# Reshaping a minibinder against a Haematobacter DUF6950 protein

A tryptophan sits in a loop near the start of the target chain, offering both a broad aromatic face and a ring NH that can donate a hydrogen bond. The target is a DUF6950 domain-containing protein from Haematobacter, and its partner here is a helical minibinder of 72 residues. Every structure and every verdict on binding comes from computation, with nothing measured.

Target sequence: MRIVMEVMGRKWEWGVSDCTASACDVFLRLHGIDLMGRYRGAYSTARQALRIQGPDYAAFCHAQAVKHGLAAKDEAEPGDIGLVEGRYGLSLAIAVSPQVWTGKTEGGFATANAAVMTWGVPCRN

Starting binder: MSYEELVKETEELWDKLDEWKEKTGLLAAELEFGFIFAFNLLAKAEKGDKEAFEKAKEVVEELKEEAKELMQ

A model of the two together, with the target as the first chain:
């Protein structure tokens, strides 16, 4: 909760503290895994973000999650990263609980009660 | 309205938003997500997805209304 509040309380900035970058920064602080990787600092406008993510943001996110060793999950746990539906499609968010997903918005953050896709660090057992 | 007309209309509106952002220095992130969403629908429509085309028309109309409110 505290890490989510700190990261998502920043001012909006494409490529630094947008919804994708903010969710990835929370995940990095929780798990030590940098899902942004080479995309950190690679864009500064919405048009550039569109060019990077392509037409299927869910497929793009899944490819990045798998590349970094994450597992797709049916049930969320606190600290998982996932895609929530919003007014204009899918956005990355962090699970605070299975029923509370938090994502970065221009004015701060917003919550959703479920994710359509969830990824987390694989269970060792 | 044709696919080409919708794309042109959407591009022109996004250009106006970019000009407004440069002049004012203000943020418009939610509207910008809307444009990304619209162009992803238009990409599907180009490949023949008629449902995506109809949804794109709806989204662009919403963008027009929100852009008027923001840039007034």
């Amino acid at each position: 909760m505290r890490i989510v509040m700190e990261v998502m309380g920043r001012k909006w900035e494409w490529g630094v503290s947008d919804c994708t970058a903010s969710a990835c920064d929370v995940f990095l602080r929780l798990h030590g895994i940098d899902l942004m990787g080479r995309y950190r600092g690679a864009y500064s406008t919405a048009r550039q973000a569109l060019r990077i993510q392509g037409p299927d943001y869910a497929a793009f996110c899944h490819a990045q999650a798998v590349k970094h060793g994450l597992a797709a999950k049916d049930e969320a746990e606190p600290g998982d990263i996932g895609l929530v539906e919003g007014r204009y499609g899918l956005s990355l968010a962090i699970a605070v609980s299975p029923q509370v997903w938090t994502g970065k918005t221009e004015g701060g953050f917003a919550t959703a009660n479920a994710a359509v896709m969830t990824w987390g660090v694989p269970c060792r057992n | 309205m044709s696919y080409e007309e919708l794309v042109k209309e959407t591009e022109e509106l996004w250009d106006k938003l970019d000009e407004w952002k440069e002049k004012t220095g203000l943020l418009a992130a939610e509207l910008e997500f809307g444009f990304i969403f619209a162009f992803n629908l238009l990409a599907k429509a180009e490949k023949g997805d008629k449902e995506a085309f109809e949804k794109a028309k709806e989204v662009v109309e919403e963008l027009k209304e929100e852009a008027k409110e923001l840039m007034q």

That tryptophan is the target's Trp14, and the binder's second helix meets it through Glu32 and Phe33. The binder has its own Trp14, on its first helix, which lies against the target's Ala46, Arg47 and Leu50. Elsewhere, the binder's second and third helices meet the target loop bearing Arg87 and Tyr88. Each mutant is made from the running best and compared with it.

## Glu32His

Under Glu32His, interaction with the target is predicted to be strongly disfavoured. The binder's Glu32, on the second helix, hydrogen-bonds to the target's Trp14 and rests against both that ring and Ala46. With histidine, no reliable pose emerges. A shorter, stiffer side chain probably cannot put an acceptor where the carboxylate sits.

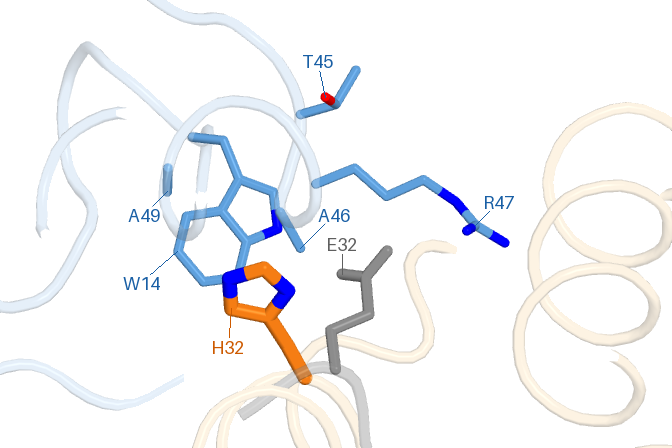
Glu32His laid onto the earlier pose near the target's Trp14, Ala46 and Arg47, with the old side chain gray, the new one orange and target residues blue. The close-ups each come from a single predicted structure, whose polar contacts are dashed; the text goes by what most predictions agree on, which may be fewer bonds.

## Glu30Tyr

The Glu30Tyr mutant is predicted to bind far worse. Glu30, early in the binder's second helix, forms a salt bridge with the target's Arg87 and leans on Tyr88. The swap both removes a charge and adds a bulky ring. The mutant has no dependable placement on the target, so its contacts cannot say which matters.

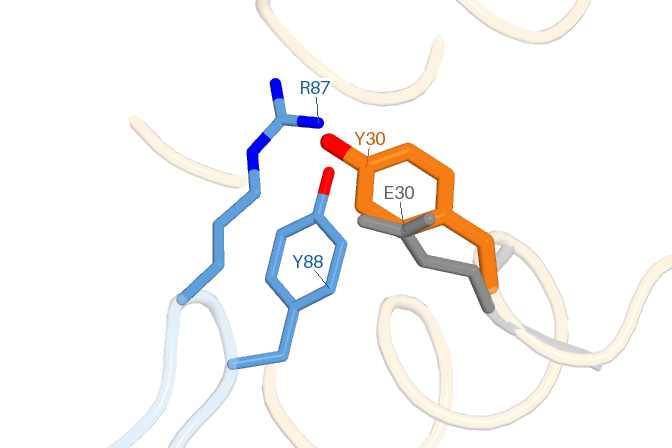
Glu30Tyr overlaid on the earlier pose, beside the target's Arg87 and Tyr88.

## Phe37Met

Changing Phe37 to methionine loosens the binder's predicted hold. The phenylalanine, on the second helix, covers the target's Tyr88 and Gly89. Methionine keeps Tyr88 but loses Gly89, and a new contact between the binder's Glu66 and the target's Arg87 does not compensate. Glycine leaves its backbone exposed, and a flat ring plausibly covers that surface better than a flexible chain.

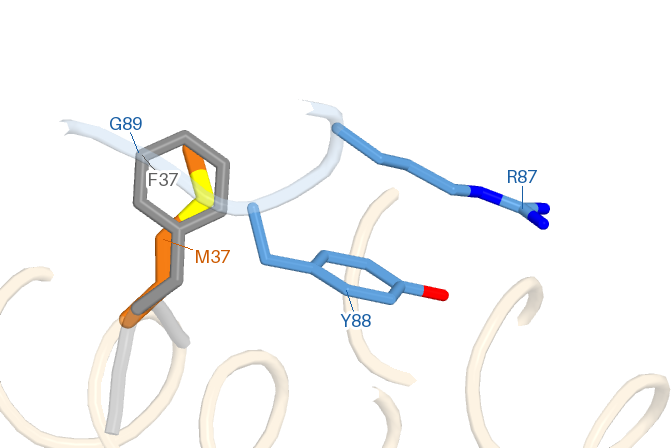
Phe37Met with the target's Arg87, Tyr88 and Gly89.

## Asn40Ser

Under Asn40Ser, the modelled interaction is favoured. Asn40, further along the second helix, simply rests on the target's Pro55. Serine keeps that contact and adds a hydrogen bond to the proline's backbone. The binder's Ile36 also reaches the target's Trp14, and its Ala43 reaches Pro55. A well-placed donor seems to secure this edge of the site, and the mutant becomes the running best.

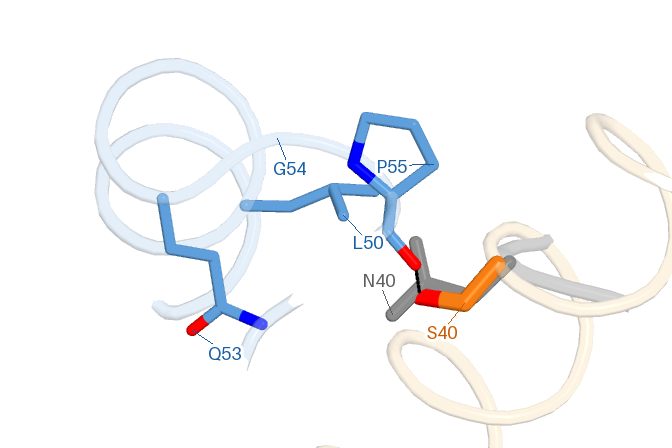
Asn40Ser with the target's Leu50, Gln53, Gly54 and Pro55.

## Ala28Lys

With Ala28Lys, the interface is expected to bind worse. Position 28, in the loop before the binder's second helix, only grazes the target's Glu106, and lysine forms no salt bridge there. The binder's Glu62 gains one with the target's Arg87, but Leu27 leaves the target's Glu106 and Leu63 leaves its Tyr88. The cost may lie in this disturbed packing.

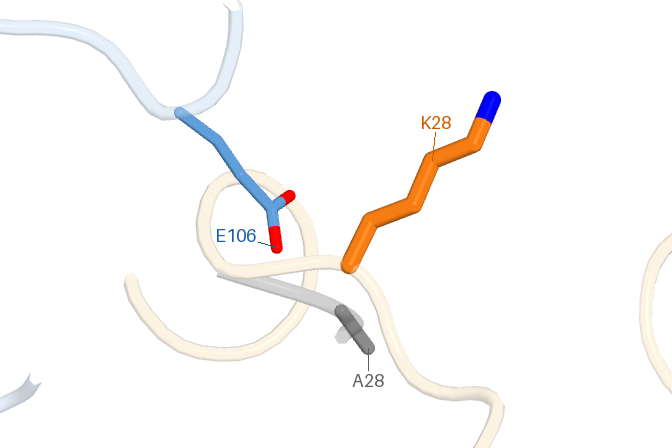
Ala28Lys beside the target's Glu106.

## Glu66Trp

The Glu66Trp swap weakens the predicted grip. Glu66, on the binder's third helix, makes a salt bridge with the target's Arg87 and a hydrogen bond to Tyr88. Tryptophan trades these for packing against Tyr88, while the binder's Glu62 picks up a hydrogen bond to that tyrosine. Added aromatic surface appears to be a poor exchange for the charge pair.

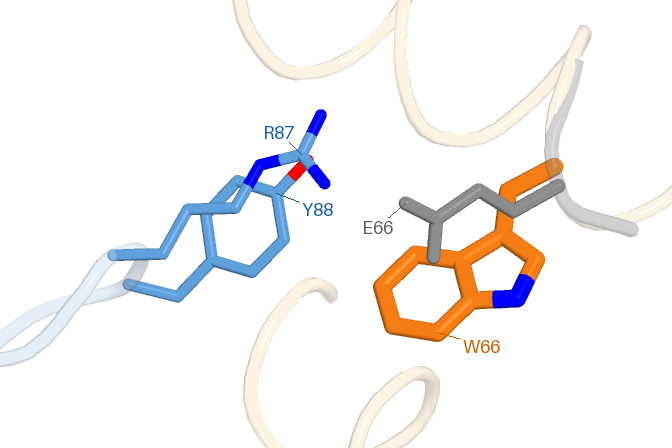
Glu66Trp with the target's Arg87 and Tyr88.

## Ala29Arg

Under Ala29Arg, the computed interaction is heavily disfavoured. Ala29 opens the second helix, nestling against the target's Trp12 and Glu106, and its backbone hydrogen-bonds to Glu106. Arginine retains these contacts but gains no salt bridge. The binder's Phe33 regains the target's Tyr88, while Glu32 stops packing on the target's Trp14. Crowding is a possibility, though these shifts hardly explain so large a loss.

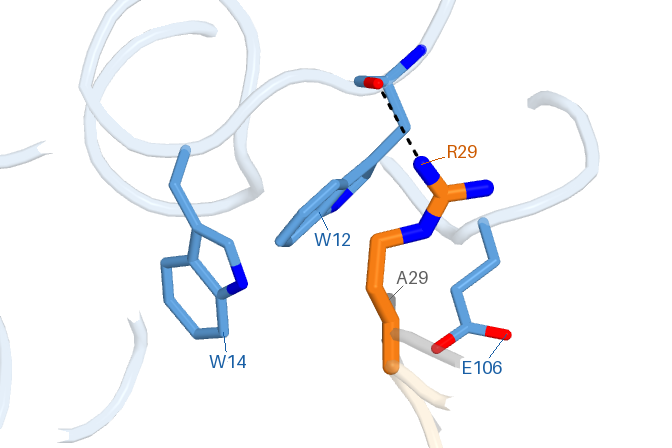
Ala29Arg with the target's Trp12, Trp14 and Glu106.

## Gly34Tyr

For Gly34Tyr, predicted binding is much worse. Gly34, on the second helix, scarcely reaches the target's Tyr88. The new ring does pack there, and the binder's Ala28 gains a backbone hydrogen bond to the target's Glu106, but Val59 and Leu63 on the third helix both lose Tyr88. The glycine probably leaves room for the target's ring to settle between the binder's helices.

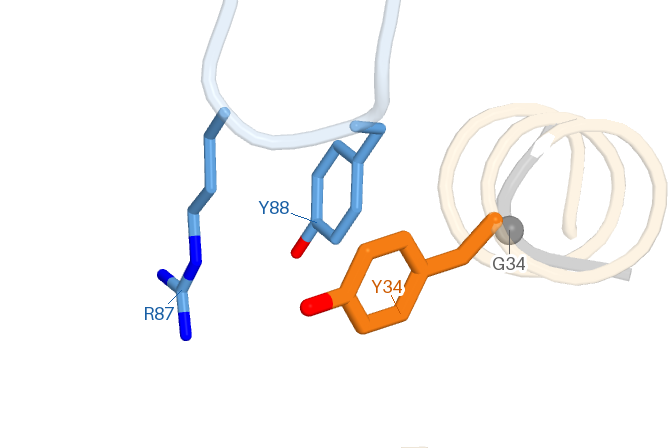
Gly34Tyr with the target's Arg87 and Tyr88.

## Phe37Lys

Putting lysine in place of Phe37 greatly loosens the modelled hold. The binder gives up the ring that covers the target's Tyr88 and Gly89, and no trustworthy pose results. Like methionine, lysine lacks a flat face. It also brings a positive charge to a nonpolar contact near the target's Arg87, which may explain why it fares worse still.

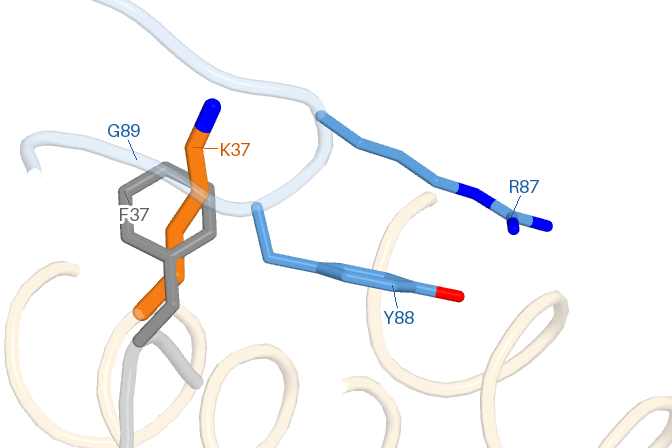
Phe37Lys superposed on the earlier pose, with the target's Arg87, Tyr88 and Gly89.

## Glu30Tyr with Ser40

Under Glu30Tyr, now in the Ser40 design, interaction is again predicted to be strongly disfavoured. Here the binder's Glu30 rests on the target's Tyr88 without bridging to Arg87, yet tyrosine still leaves the complex without a credible pose. With no salt bridge to lose, the ring's bulk becomes the likelier cause.

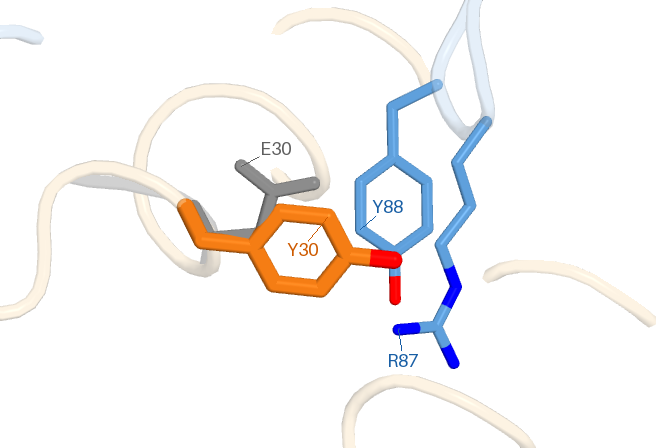
Glu30Tyr laid onto the Ser40 design's pose, near the target's Arg87 and Tyr88.

## Asp15Tyr

The Asp15Tyr mutant is computed to bind far worse. Asp15 and Asp18, on the binder's first helix, each form a salt bridge with the target's Arg47. Tyrosine lies against the arginine instead. Aromatic rings can interact well with a guanidinium group, but this site seems to need a true counter-charge, even with Asp18 still present.

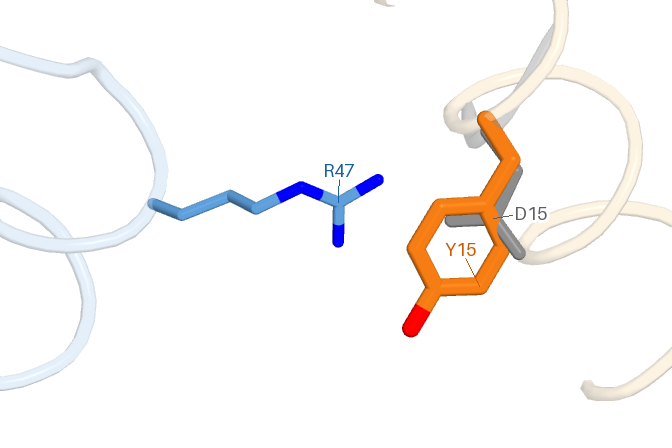
Asp15Tyr beside the target's Arg47.

## Phe33Leu

Swapping Phe33 for leucine tightens the predicted hold. The phenylalanine, on the second helix, touches the target's Trp12, Trp14 and Cys19, whereas leucine keeps just Trp14. The contacts therefore do not explain the gain, although a smaller nonpolar side chain may sit beside the tryptophan with less strain. The running best is now Phe33Leu/Asn40Ser.

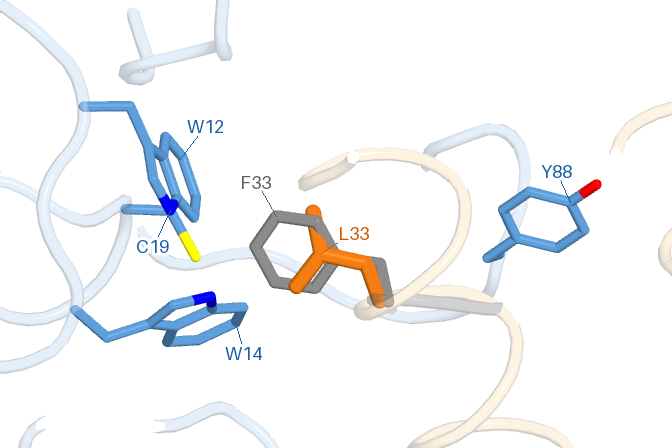
Phe33Leu with the target's Trp12, Trp14, Cys19 and Tyr88.

## Glu66Met

Under Glu66Met, the modelled interaction is disfavoured. In the running best, the binder's Glu66 lies along the target's Arg87 and pairs with its charge. Methionine, similar in length but neutral, turns to Tyr88, which the binder's Leu63 leaves. The binder's Glu30 bridges to Arg87 and its Leu27 reaches the target's Lys11, but neither appears to replace the charge pair at position 66.

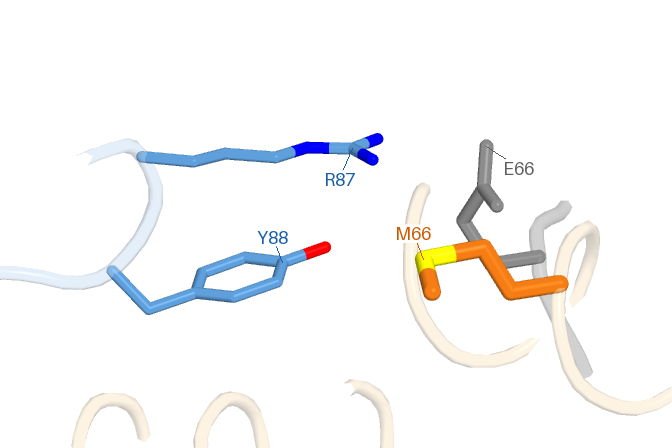
Glu66Met with the target's Arg87 and Tyr88.

## Glu66Val

With Glu66Val, the interface is also predicted to bind worse. Short and uncharged, valine only brushes the target's Arg87 and Tyr88, though the binder's Leu27 again finds the target's Lys11. Large, medium and small nonpolar residues have now all lost ground here, which points to the missing carboxylate more than to size.

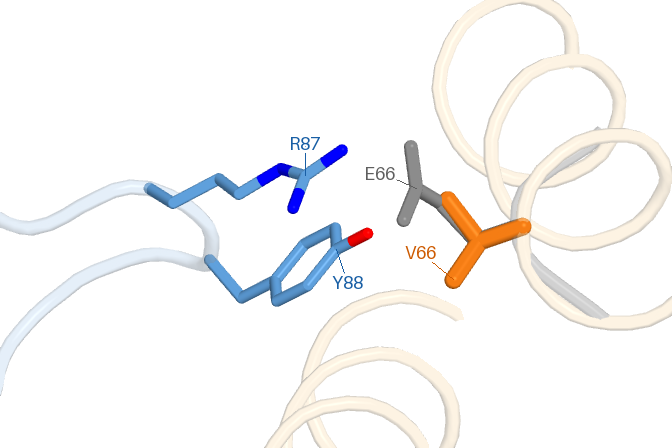
Glu66Val with the target's Arg87 and Tyr88.

## Ala28Val

The Ala28Val swap leaves the expected hold about the same. Valine, like alanine, sits at the fringe of the target's Glu106, and the neighbouring Leu27 adds a contact with the target's Lys11 to no clear benefit. This loop position seems to accept a compact nonpolar residue more readily than a long, charged lysine. Alanine stays.

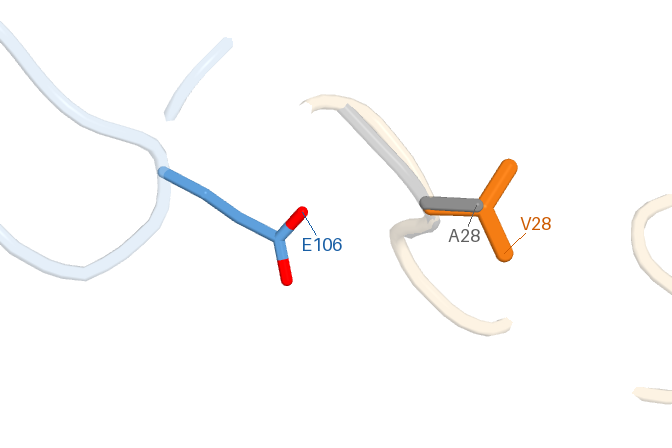
Ala28Val beside the target's Glu106.

## Glu66Asp

Under Glu66Asp, the predicted interaction is essentially unaffected. Although shorter, aspartate preserves the salt bridge to the target's Arg87 and also hydrogen-bonds to Tyr88. Set against the nonpolar swaps, this suggests that negative charge matters more than exact reach. The running best keeps Glu66.

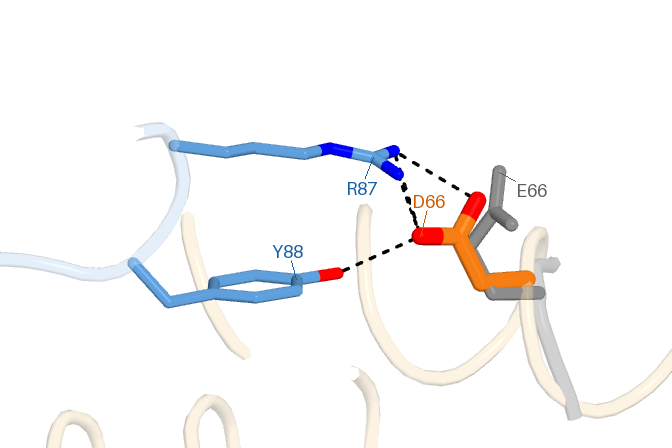
Glu66Asp with the target's Arg87 and Tyr88.

## Ser40Arg

The Ser40Arg mutant is predicted to bind better. Serine's reach ends at the target's Pro55, while arginine stretches across Leu50, Pro55 and Tyr57 and hydrogen-bonds to Gln53 and the backbone of Gly54. The binder's Ala43 loses Pro55, but its Trp14 gains a backbone hydrogen bond with the target's Arg47, and its Leu27 meets the target's Lys11.

Arginine plausibly keeps serine's advantage, a donor for this loop's backbone, while adding a long stem that packs. The swap is carried forward into the running best.

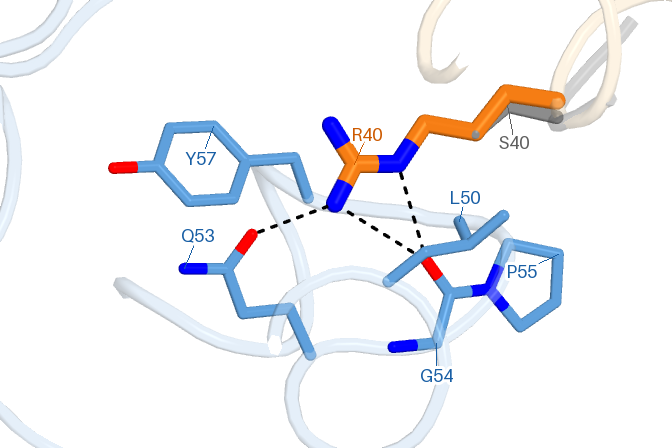
Ser40Arg with the target's Leu50, Gln53, Gly54, Pro55 and Tyr57.

## Glu30Lys

Changing Glu30 to lysine makes the computed hold neither clearly tighter nor looser. By now, the binder's residue 30 engages the target through a backbone hydrogen bond to Glu106, which survives. Lysine brings a like charge close to the target's Arg87, and the binder's Trp14 loses its hydrogen bond with the target's Arg47, both at little apparent cost. Tolerating a charge reversal fits the idea that tyrosine's problem is shape. Glu30 is retained.

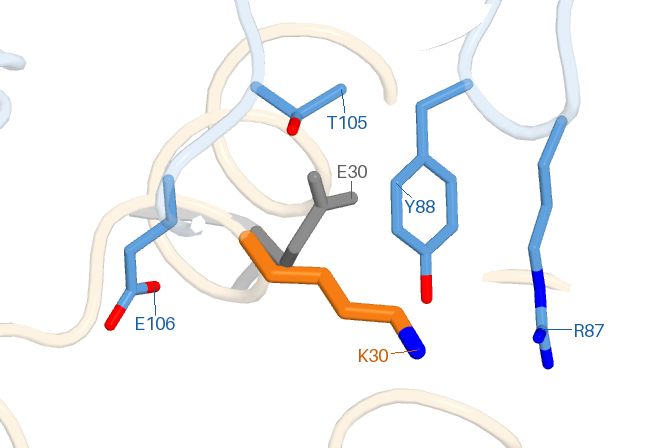
Glu30Lys with the target's Arg87, Tyr88, Thr105 and Glu106.

## Glu32Phe

Under Glu32Phe, interaction is predicted to be sharply disfavoured. Phenylalanine still packs against the target's Trp14 and Ala46 but cannot make glutamate's hydrogen bond to the tryptophan. The binder's Leu27 moves from the target's Lys11 to Trp12, and the binder's Trp14 loses its hydrogen bond with the target's Arg47. Together with histidine, this suggests that a ring cannot stand in for a flexible acceptor here.

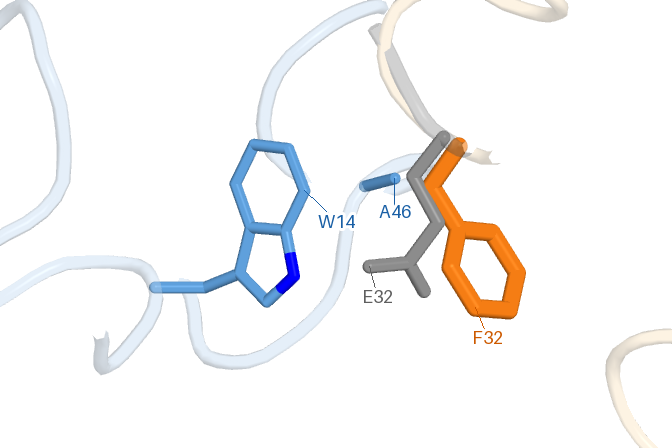
Glu32Phe with the target's Trp14 and Ala46.

## The resulting design

The overall best is Phe33Leu/Asn40Arg, which reaches arginine by way of serine. It is predicted to bind far better than the starting design, and its modelled interface is a confident one.

Final binder: MSYEELVKETEELWDKLDEWKEKTGLLAAELELGFIFAFRLLAKAEKGDKEAFEKAKEVVEELKEEAKELMQ

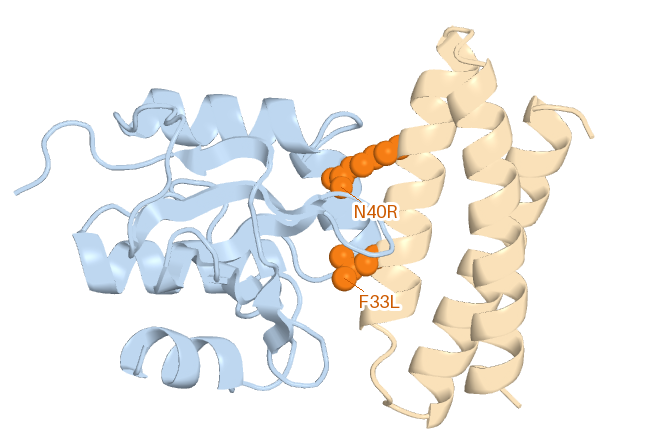
The whole final complex, with the target pale blue, the binder pale orange and the side chains that differ from the start as orange spheres.

## What this target wants from a binder

Around the target's Trp14, the predictions favour a glutamate at binder position 32 to accept a hydrogen bond, and leucine over phenylalanine at 33. At 37 they favour an aromatic face over the target's Tyr88 and Gly89. The binder's Trp14, Ile36 and Phe39 supply nonpolar packing around the target's Leu50, although no mutant tests them.

The target's arginines call for acids: Asp15, alongside the untested Asp18, for Arg47, and glutamate or aspartate at 66 for Arg87. Binder position 40 does best in the models with a donor to the backbone of the target's Gly54 and Pro55, especially an arginine that also packs against the surrounding residues.

The predictions favour keeping Ala29 and Gly34 small and position 28 compact. They count against rings at 15, 30, 32 and 34, lysine at 28 or 37, methionine at 37, arginine at 29 and nonpolar residues at 66. Above all, they discourage trading a side-chain salt bridge to Arg47, or the hydrogen bond to the target's Trp14, for extra bulk.